Antibody Fv mutations against a Rhizobium glycine/D-amino acid oxidase-like deaminating enzyme

The target is a glycine/D-amino acid oxidase-like deaminating enzyme from Rhizobium, possibly just one domain of it.

Target sequence: MALHLWTKPVTVEARATGGRIRIPSPDRALEYMMNEWPTLEEGQAYKEAKQAMLDAAEGNIDPESARQAFIAALEEGEVYVFDK

Starting Fv, with heavy (HC) and light (LC) chains each numbered sequentially: VH: EVQLQESGPSLVKPSQTLSLTCSVTGDSVPRGNWSWIRKFPGNKLEYMGYIHYTGDTYYHPSLKSRISITRDTSKNQYYLQLNSVTTEDTATYYCASEDEMVWGAGTTVTVSS VL: DIVLTQSPATLSVTPGDSVSLSCRASQSITENLHWYQQKSHESPRLLIKYVDELASGIPSRFSGSGSGTDFTLSINSVETEDFGMYFCQQDYDRPWTFGGGTKLEIK

Predicted starting complex, target first:
């Protein structure tokens, strides 16, 4: 299995427990966005990050640019990021 | 190579407020997540709380009525304030970087008459 | 609160021995388990994060394993600088908690 790992994972707060979730890749970020996103609304940063995660999986975007797009979506959704 | 150094009084009287400063070098306080942890006599560690880079805070529930964590971005410092201390607050207090998981040297505070 | 129980409380060994330290959680914490070392008169130092990831600068004789509720820190061929206290810590659920520690001492 080929993994597209970020050099630096994104660590976020799990809203339900207050624990830390380590998100090491665009694939895991997309899974988080689809299954664990804490709000019902999808803002502009959310939509851009979703596309960036898909583009990263296909090698169509720089991995760090995808990481920053994901962080922007997290901040838009008021998800605390511990390891920017 | 982030470094943290606690400073403040070593002796505080019961019912007073304990105030500690953490001075940070090698990283930017407004961009990071910063915590306070204390170690009681007998080696029990307690996670007291943290300040997130957004400025929001989390506090241990048993301390929530008496604890405050704040920061001063111009000095690159953050602070612990613990009100109404008792002898049970005697401990070594550490500041720590949550992002780097690195601790300061610690400062021992005794609460005694 | 999630209780972390470390055993044994004290472990006496001769340099060169291999040892294992146990940390047991009162409920599953998945892989949110970190290990710290604290020597006398020093601050805690991160050894391992997320069960098995060695922190920067930590010798490869340290390793970690486990998941869920049962976790182990292993030291292959203990060296004299390894003596001190070892703490596990969880950040799975608030409040974040530490184990009671294991003292590794020379015999």
């Amino acid at each position: 299995m080929a993994l597209h790992l970020w050099t630096k994972p994104v660590t976020v707060e799990a809203r339900a427990t207050g624990g830390r979730i380590r998100i090491p890749s665009p694939d895991r970020a997309l899974e988080y966005m689809m299954n664990e996103w804490p709000t019902l609304e999808e803002g502009q940063a959310y939509k851009e990050a979703k596309q960036a995660m898909l583009d990263a999986a296909e090698g169509n975007i720089d991995p760090e640019s995808a990481r920053q797009a994901f962080i922007a979506a997290l901040e838009e959704g008021e998800v605390y990021v511990f390891d920017k | 190579e982030v470094q943290l150094q606690e400073s403040g009084p070593s002796l505080v009287k019961p019912s007073q407020t304990l105030s500690l400063t953490c001075s940070v070098t090698g990283d930017s306080v407004p961009r990071g997540n910063w915590s306070w942890i204390r170690k009681f006599p007998g080696n029990k560690l307690e996670y007291m709380g943290y300040i997130h880079y957004t400025g929001d805070t989390y506090y241990h529930p048993s301390l929530k009525s008496r604890i405050s964590i704040t920061r001063d971005t111009s000095k690159n410092q953050y602070y612990l304030q613990l009100n109404s201390v008792t002898t049970e607050d005697t401990a070594t207090y550490y500041c720590a970087s949550e992002d780097e998981m690195v601790w300061g040297a610690g400062t021992t505070v005794t609460v005694s008459s | 609160d999630i209780v972390l129980t470390q055993s044994p409380a004290t472990l006496s060994v001769t340099p060169g021995d291999s040892v294992s330290l146990s940390c047991r959680a009162s409920q599953s914490i998945t892989e949110n388990l970190h290990w710290y070392q604290q020597k006398s008169h020093e601050s805690p130092r991160l050894l391992i994060k997320y069960v098995d990831e060695l922190a920067s600068g930590i010798p490869s004789r340290f390793s970690g394993s486990g998941s869920g509720t049962d976790f182990t820190l292993s030291i292959n061929s203990v060296e004299t600088e390894d003596f001190g206290m070892y703490f596990c810590q969880q950040d799975y659920d608030r409040p974040w908690t530490f184990g009671g520690g294991t003292k590794l001492e020379i015999k």

All structures and effects described here come from computation, not from experiment.

Step 1 is HC Y50M with LC Y50N, replacing tyrosines in CDR-H2 and CDR-L2. The starting parent has no reliable pose, so neither has contacts to assign. Predicted affinity is essentially unchanged. The variant also lacks a dependable pose, and the parent stays.

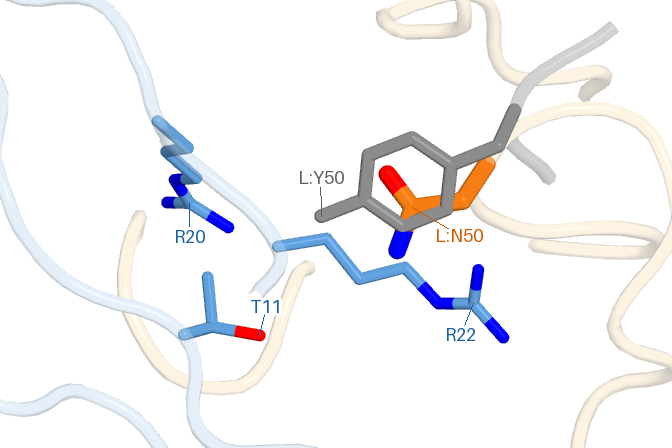
LC Y50N near target T11, R20 and R22, with the old side chain gray, the new one orange and target residues blue. Only one of the repeated predictions is pictured each time, with dashes for its possible hydrogen bonds; the text goes by what most predictions agree on, which may be fewer bonds.

Step 2 tries HC N33L in CDR-H1, where the asparagine's partners are likewise unknown. It scores level with the parent. The leucine brings no clear docking arrangement and is dropped.

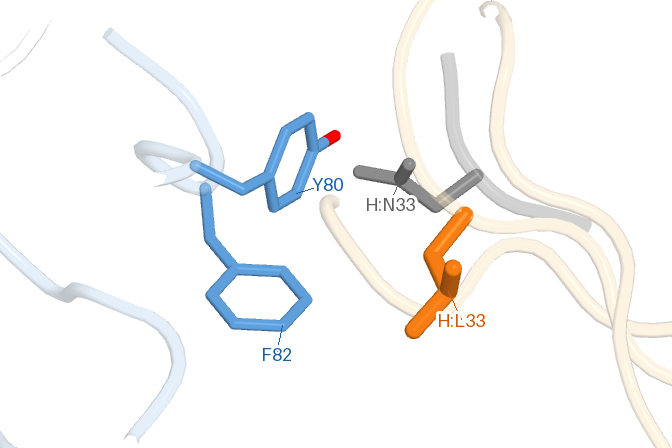
HC N33L with target Y80 and F82.

Step 3 pairs HC Y53W in CDR-H2 with LC D91I in CDR-L3, again without known contacts. The pair is computed to be unfavorable. With the pose still uncertain, neither the larger ring nor the lost charge can be singled out.

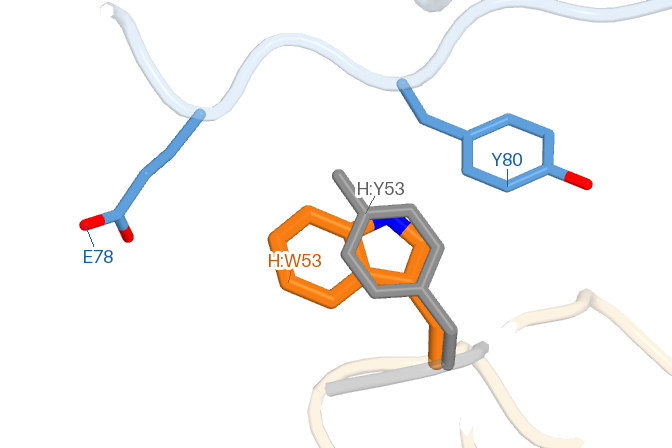
HC Y53W with target E78 and Y80.

Step 4 is HC R31E/Y53H, a charge reversal in CDR-H1 and a smaller ring in CDR-H2 of the same unplaced parent. Predicted affinity increases, and this becomes the parent. There is now a credible pose, in which HC E31 makes a backbone hydrogen bond with target Y80 and HC H53 packs against that same loop tyrosine. Removing a positive charge may suit an arginine-rich site, and histidine may fit better beside target Y80, but the two effects cannot be separated.

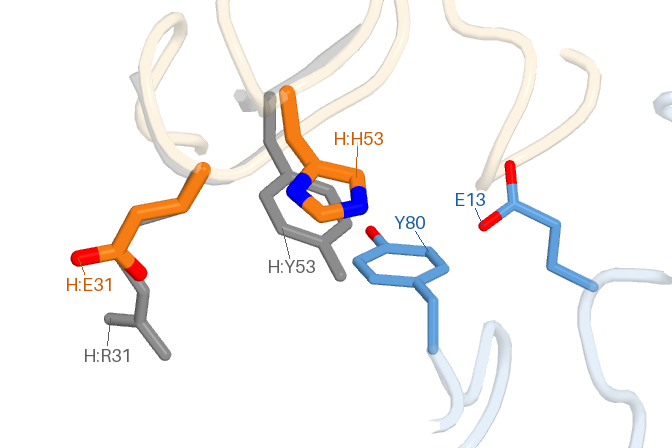
HC R31E/Y53H with target E13 and Y80.

Step 5 makes LC D91L/Y92F in CDR-L3. LC D91 holds target R20, a strand residue, through a salt bridge, packing and a hydrogen bond between their backbones, while LC Y92 only grazes target T17 and G19. The variant scores below the parent and has no reliable pose. Leucine cannot pair with arginine's charge, so the lost salt bridge is the likelier cause, though neither mutation is tested alone.

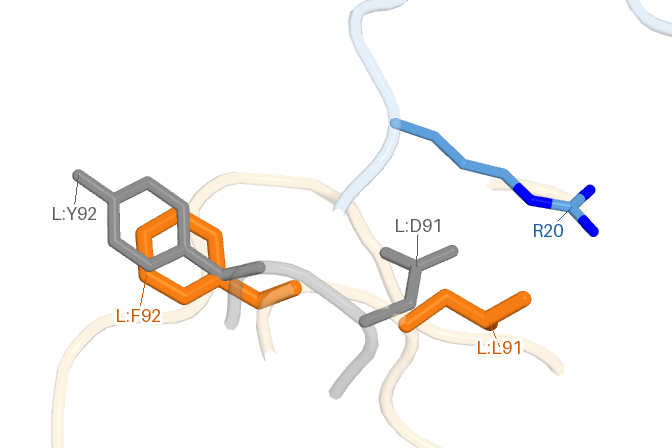
LC D91L/Y92F with target R20.

Step 6 is LC P95L, at a CDR-L3 proline with no lasting target contact. It is predicted to strengthen binding and is carried forward. The leucine makes no consistent contact either. Elsewhere, HC D99 stops packing on target F82, and LC R94 loses a hydrogen bond to the target G18 backbone. The contacts do not explain the gain, though removing proline might let the loop settle differently.

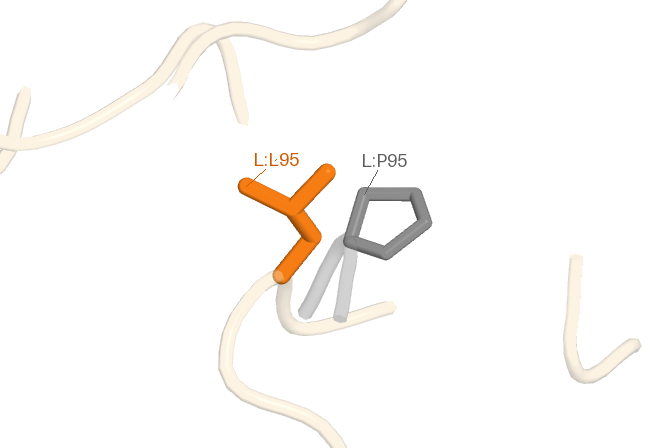
LC P95L, with no target residue close enough to draw.

Step 7 combines HC D99F in CDR-H3 with LC N32W in CDR-L1. The aspartate hydrogen bonds to target Y80, and the asparagine to the backbone of target R20. Predicted affinity decreases sharply, and the pose becomes uncertain. Both mutations put a bulky ring where a small polar group was hydrogen bonding, so either could be responsible.

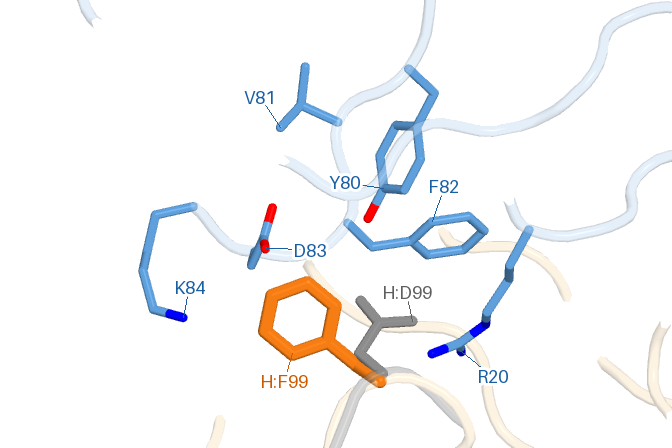
HC D99F with target R20, Y80 and the stretch from V81 to K84.

Step 8 tests LC D91E/R94L. LC D91 has its salt bridge, packing and backbone bond with target R20, while LC R94 pairs backbone to backbone with target T17 and rests against T17 and G18. This is computed to be strongly unfavorable, leaving no trustworthy pose. Glutamate keeps the charge but may reach too far, and leucine may not sit on the target loop as arginine does. This step cannot divide the cost between them.

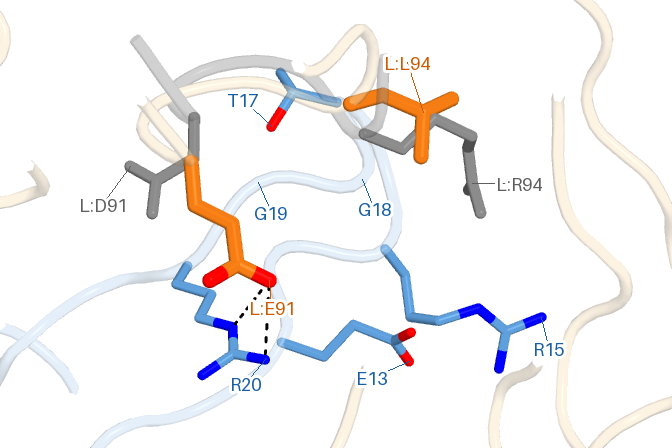
LC D91E/R94L with target E13, R15 and T17 through R20.

Step 9 is HC E98R in CDR-H3 with LC N32L. Both old residues have hydrogen bonds involving backbone with target R20. The variant scores about the same, so the parent stays. HC R98 keeps its bond and adds one to the target G18 backbone, while LC L32 trades hydrogen bonding for packing on target R20 and R22. HC D99 and LC Y50 also gain hydrogen bonds with target R20, and HC D99 packs on target F82 again. Gains and losses may simply cancel.

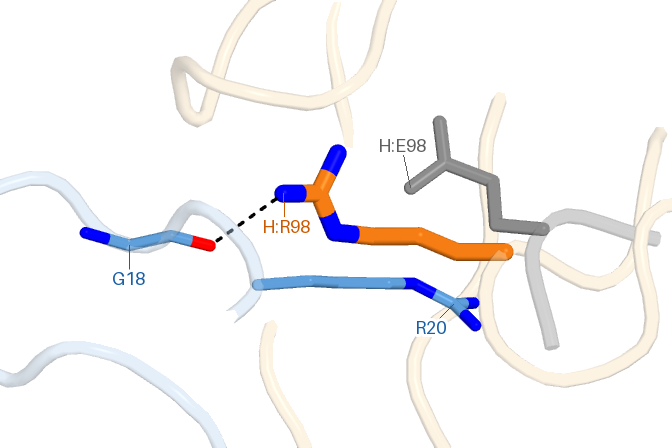
HC E98R with target G18 and R20.

Step 10 makes LC N32H alone, replacing the asparagine that bonds to the target R20 backbone. It is predicted to impair binding severely. Histidine keeps that bond and adds packing on target R20, but LC D91 loses its backbone pairing with the same residue. A rigid ring probably crowds this spot, which would fit the tryptophan result in step 7 and the apparent tolerance of flexible leucine in step 9.

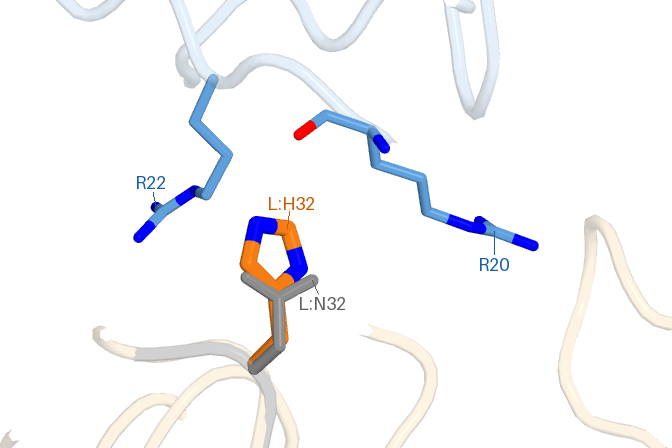
LC N32H with target R20 and R22.

Step 11 is HC D99Y, at the aspartate that hydrogen bonds to target Y80. Predicted affinity decreases. The tyrosine instead packs on target F82 and D83 and hydrogen bonds to D83. These contacts apparently do not make up for the bond to target Y80 or the negative charge, both of which the phenylalanine in step 7 also gives up.

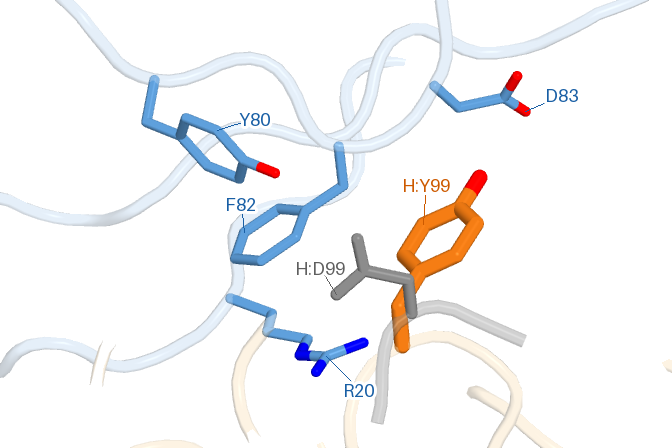
HC D99Y with target R20, Y80, F82 and D83.

Step 12 tries LC Y50F, removing the hydroxyl from a CDR-L2 ring that packs on target R22. It scores above the parent and replaces it. The phenylalanine packs across the target strand residues T11, R20 and R22. LC D52 gains a salt bridge with target R22, and HC D99 regains its packing on target F82. Without a hydroxyl to accommodate, the ring likely nestles closer to the threonine and the nonpolar stems of the arginines.

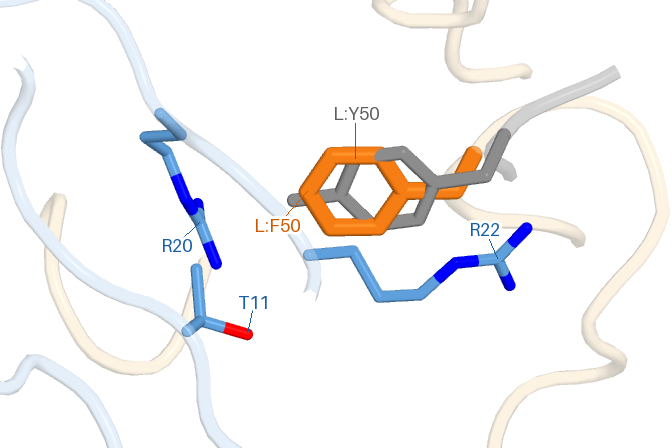
LC Y50F with target T11, R20 and R22.

Step 13 makes LC R94L alone. In this parent, the arginine pairs with the target T17 backbone and lies against target G18. The mutation is predicted to weaken binding greatly, and no reliable pose remains. Leucine could in principle make the same backbone bond, so the arginine side chain probably matters for packing or loop shape. This mutation could account for step 8 by itself, which leaves the effect of LC D91E unknown.

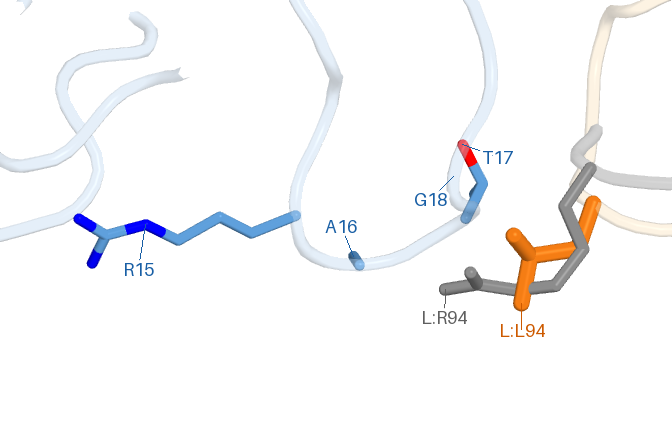
LC R94L with target R15, A16, T17 and G18.

Step 14 is LC F50D, putting an acid in place of the ring that covers target T11, R20 and R22. It is computed to be unfavorable. Among those residues, aspartate packs only on R22, and the salt bridge from LC D52 disappears. LC K49 ends up near the like charge of target R20, while LC R94 picks up packing on target T17. Even beside arginines, this position seems to need nonpolar surface more than negative charge.

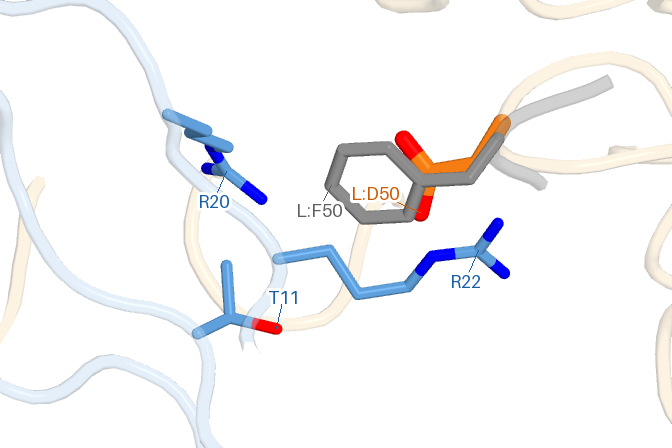
LC F50D with target T11, R20 and R22.

Step 15 combines HC T57A, at a CDR-H2 threonine with no persistent target contact, and LC F50Y, at the ring spanning target T11, R20 and R22. The result scores below the parent. The alanine stays clear of the target, and the tyrosine packs only on target R22. The LC D52 salt bridge and the packing of HC D99 on target F82 are both lost. This mirrors step 12, so the restored hydroxyl is the likely cause, although the alanine may contribute.

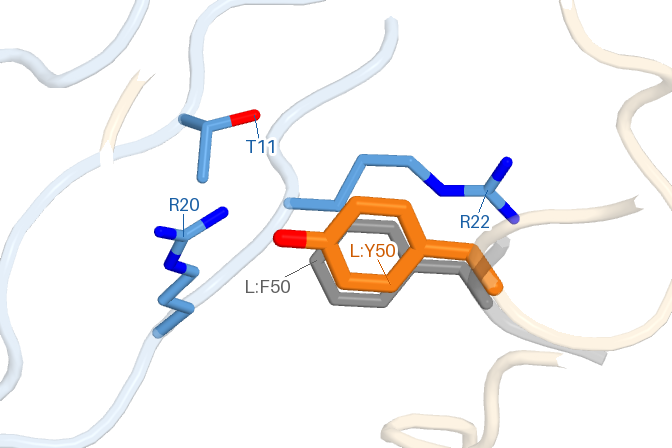
LC F50Y with target T11, R20 and R22.

The best design overall comes from step 12 and carries HC R31E/Y53H and LC Y50F/P95L. It scores far above the start, with moderate confidence in its predicted interface.

Final sequence: VH: EVQLQESGPSLVKPSQTLSLTCSVTGDSVPEGNWSWIRKFPGNKLEYMGYIHHTGDTYYHPSLKSRISITRDTSKNQYYLQLNSVTTEDTATYYCASEDEMVWGAGTTVTVSS VL: DIVLTQSPATLSVTPGDSVSLSCRASQSITENLHWYQQKSHESPRLLIKFVDELASGIPSRFSGSGSGTDFTLSINSVETEDFGMYFCQQDYDRLWTFGGGTKLEIK

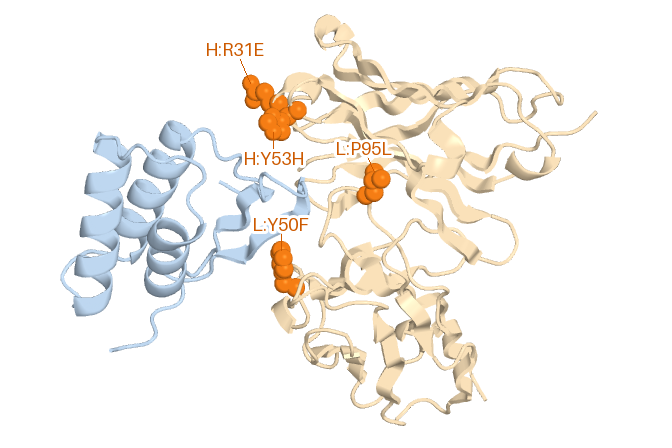
The whole final complex, with the target pale blue, the binder pale orange and side chains that differ from the start as orange spheres.

The predictions favor a binder that surrounds target R20 and R22 with acids and nonpolar packing. At target R20, that means LC D91 for the salt bridge and backbone pairing, a compact LC N32, and support from HC E98 and M101. Target R22 takes salt bridges from LC E31, D52 and E53. LC position 50 does best with a plain phenylalanine ring lying across both arginines and target T11.

On the neighboring loops, the predictions favor arginine at LC 94 against target T17 and G18, and a small acid at HC 99 beside target Y80 and F82. HC E31 and H53, supported only as a pair, also meet target Y80, while HC H52 hydrogen bonds to target E13. Leucine is preferred to proline at LC 95, without a direct contact to explain it.

The choices to avoid, by these predictions, are rings at LC 32 and HC 99, leucine at LC 94, and tyrosine or aspartate at LC 50. Hydrophobic replacements for LC D91 also look risky, though they appear only in combination with other mutations.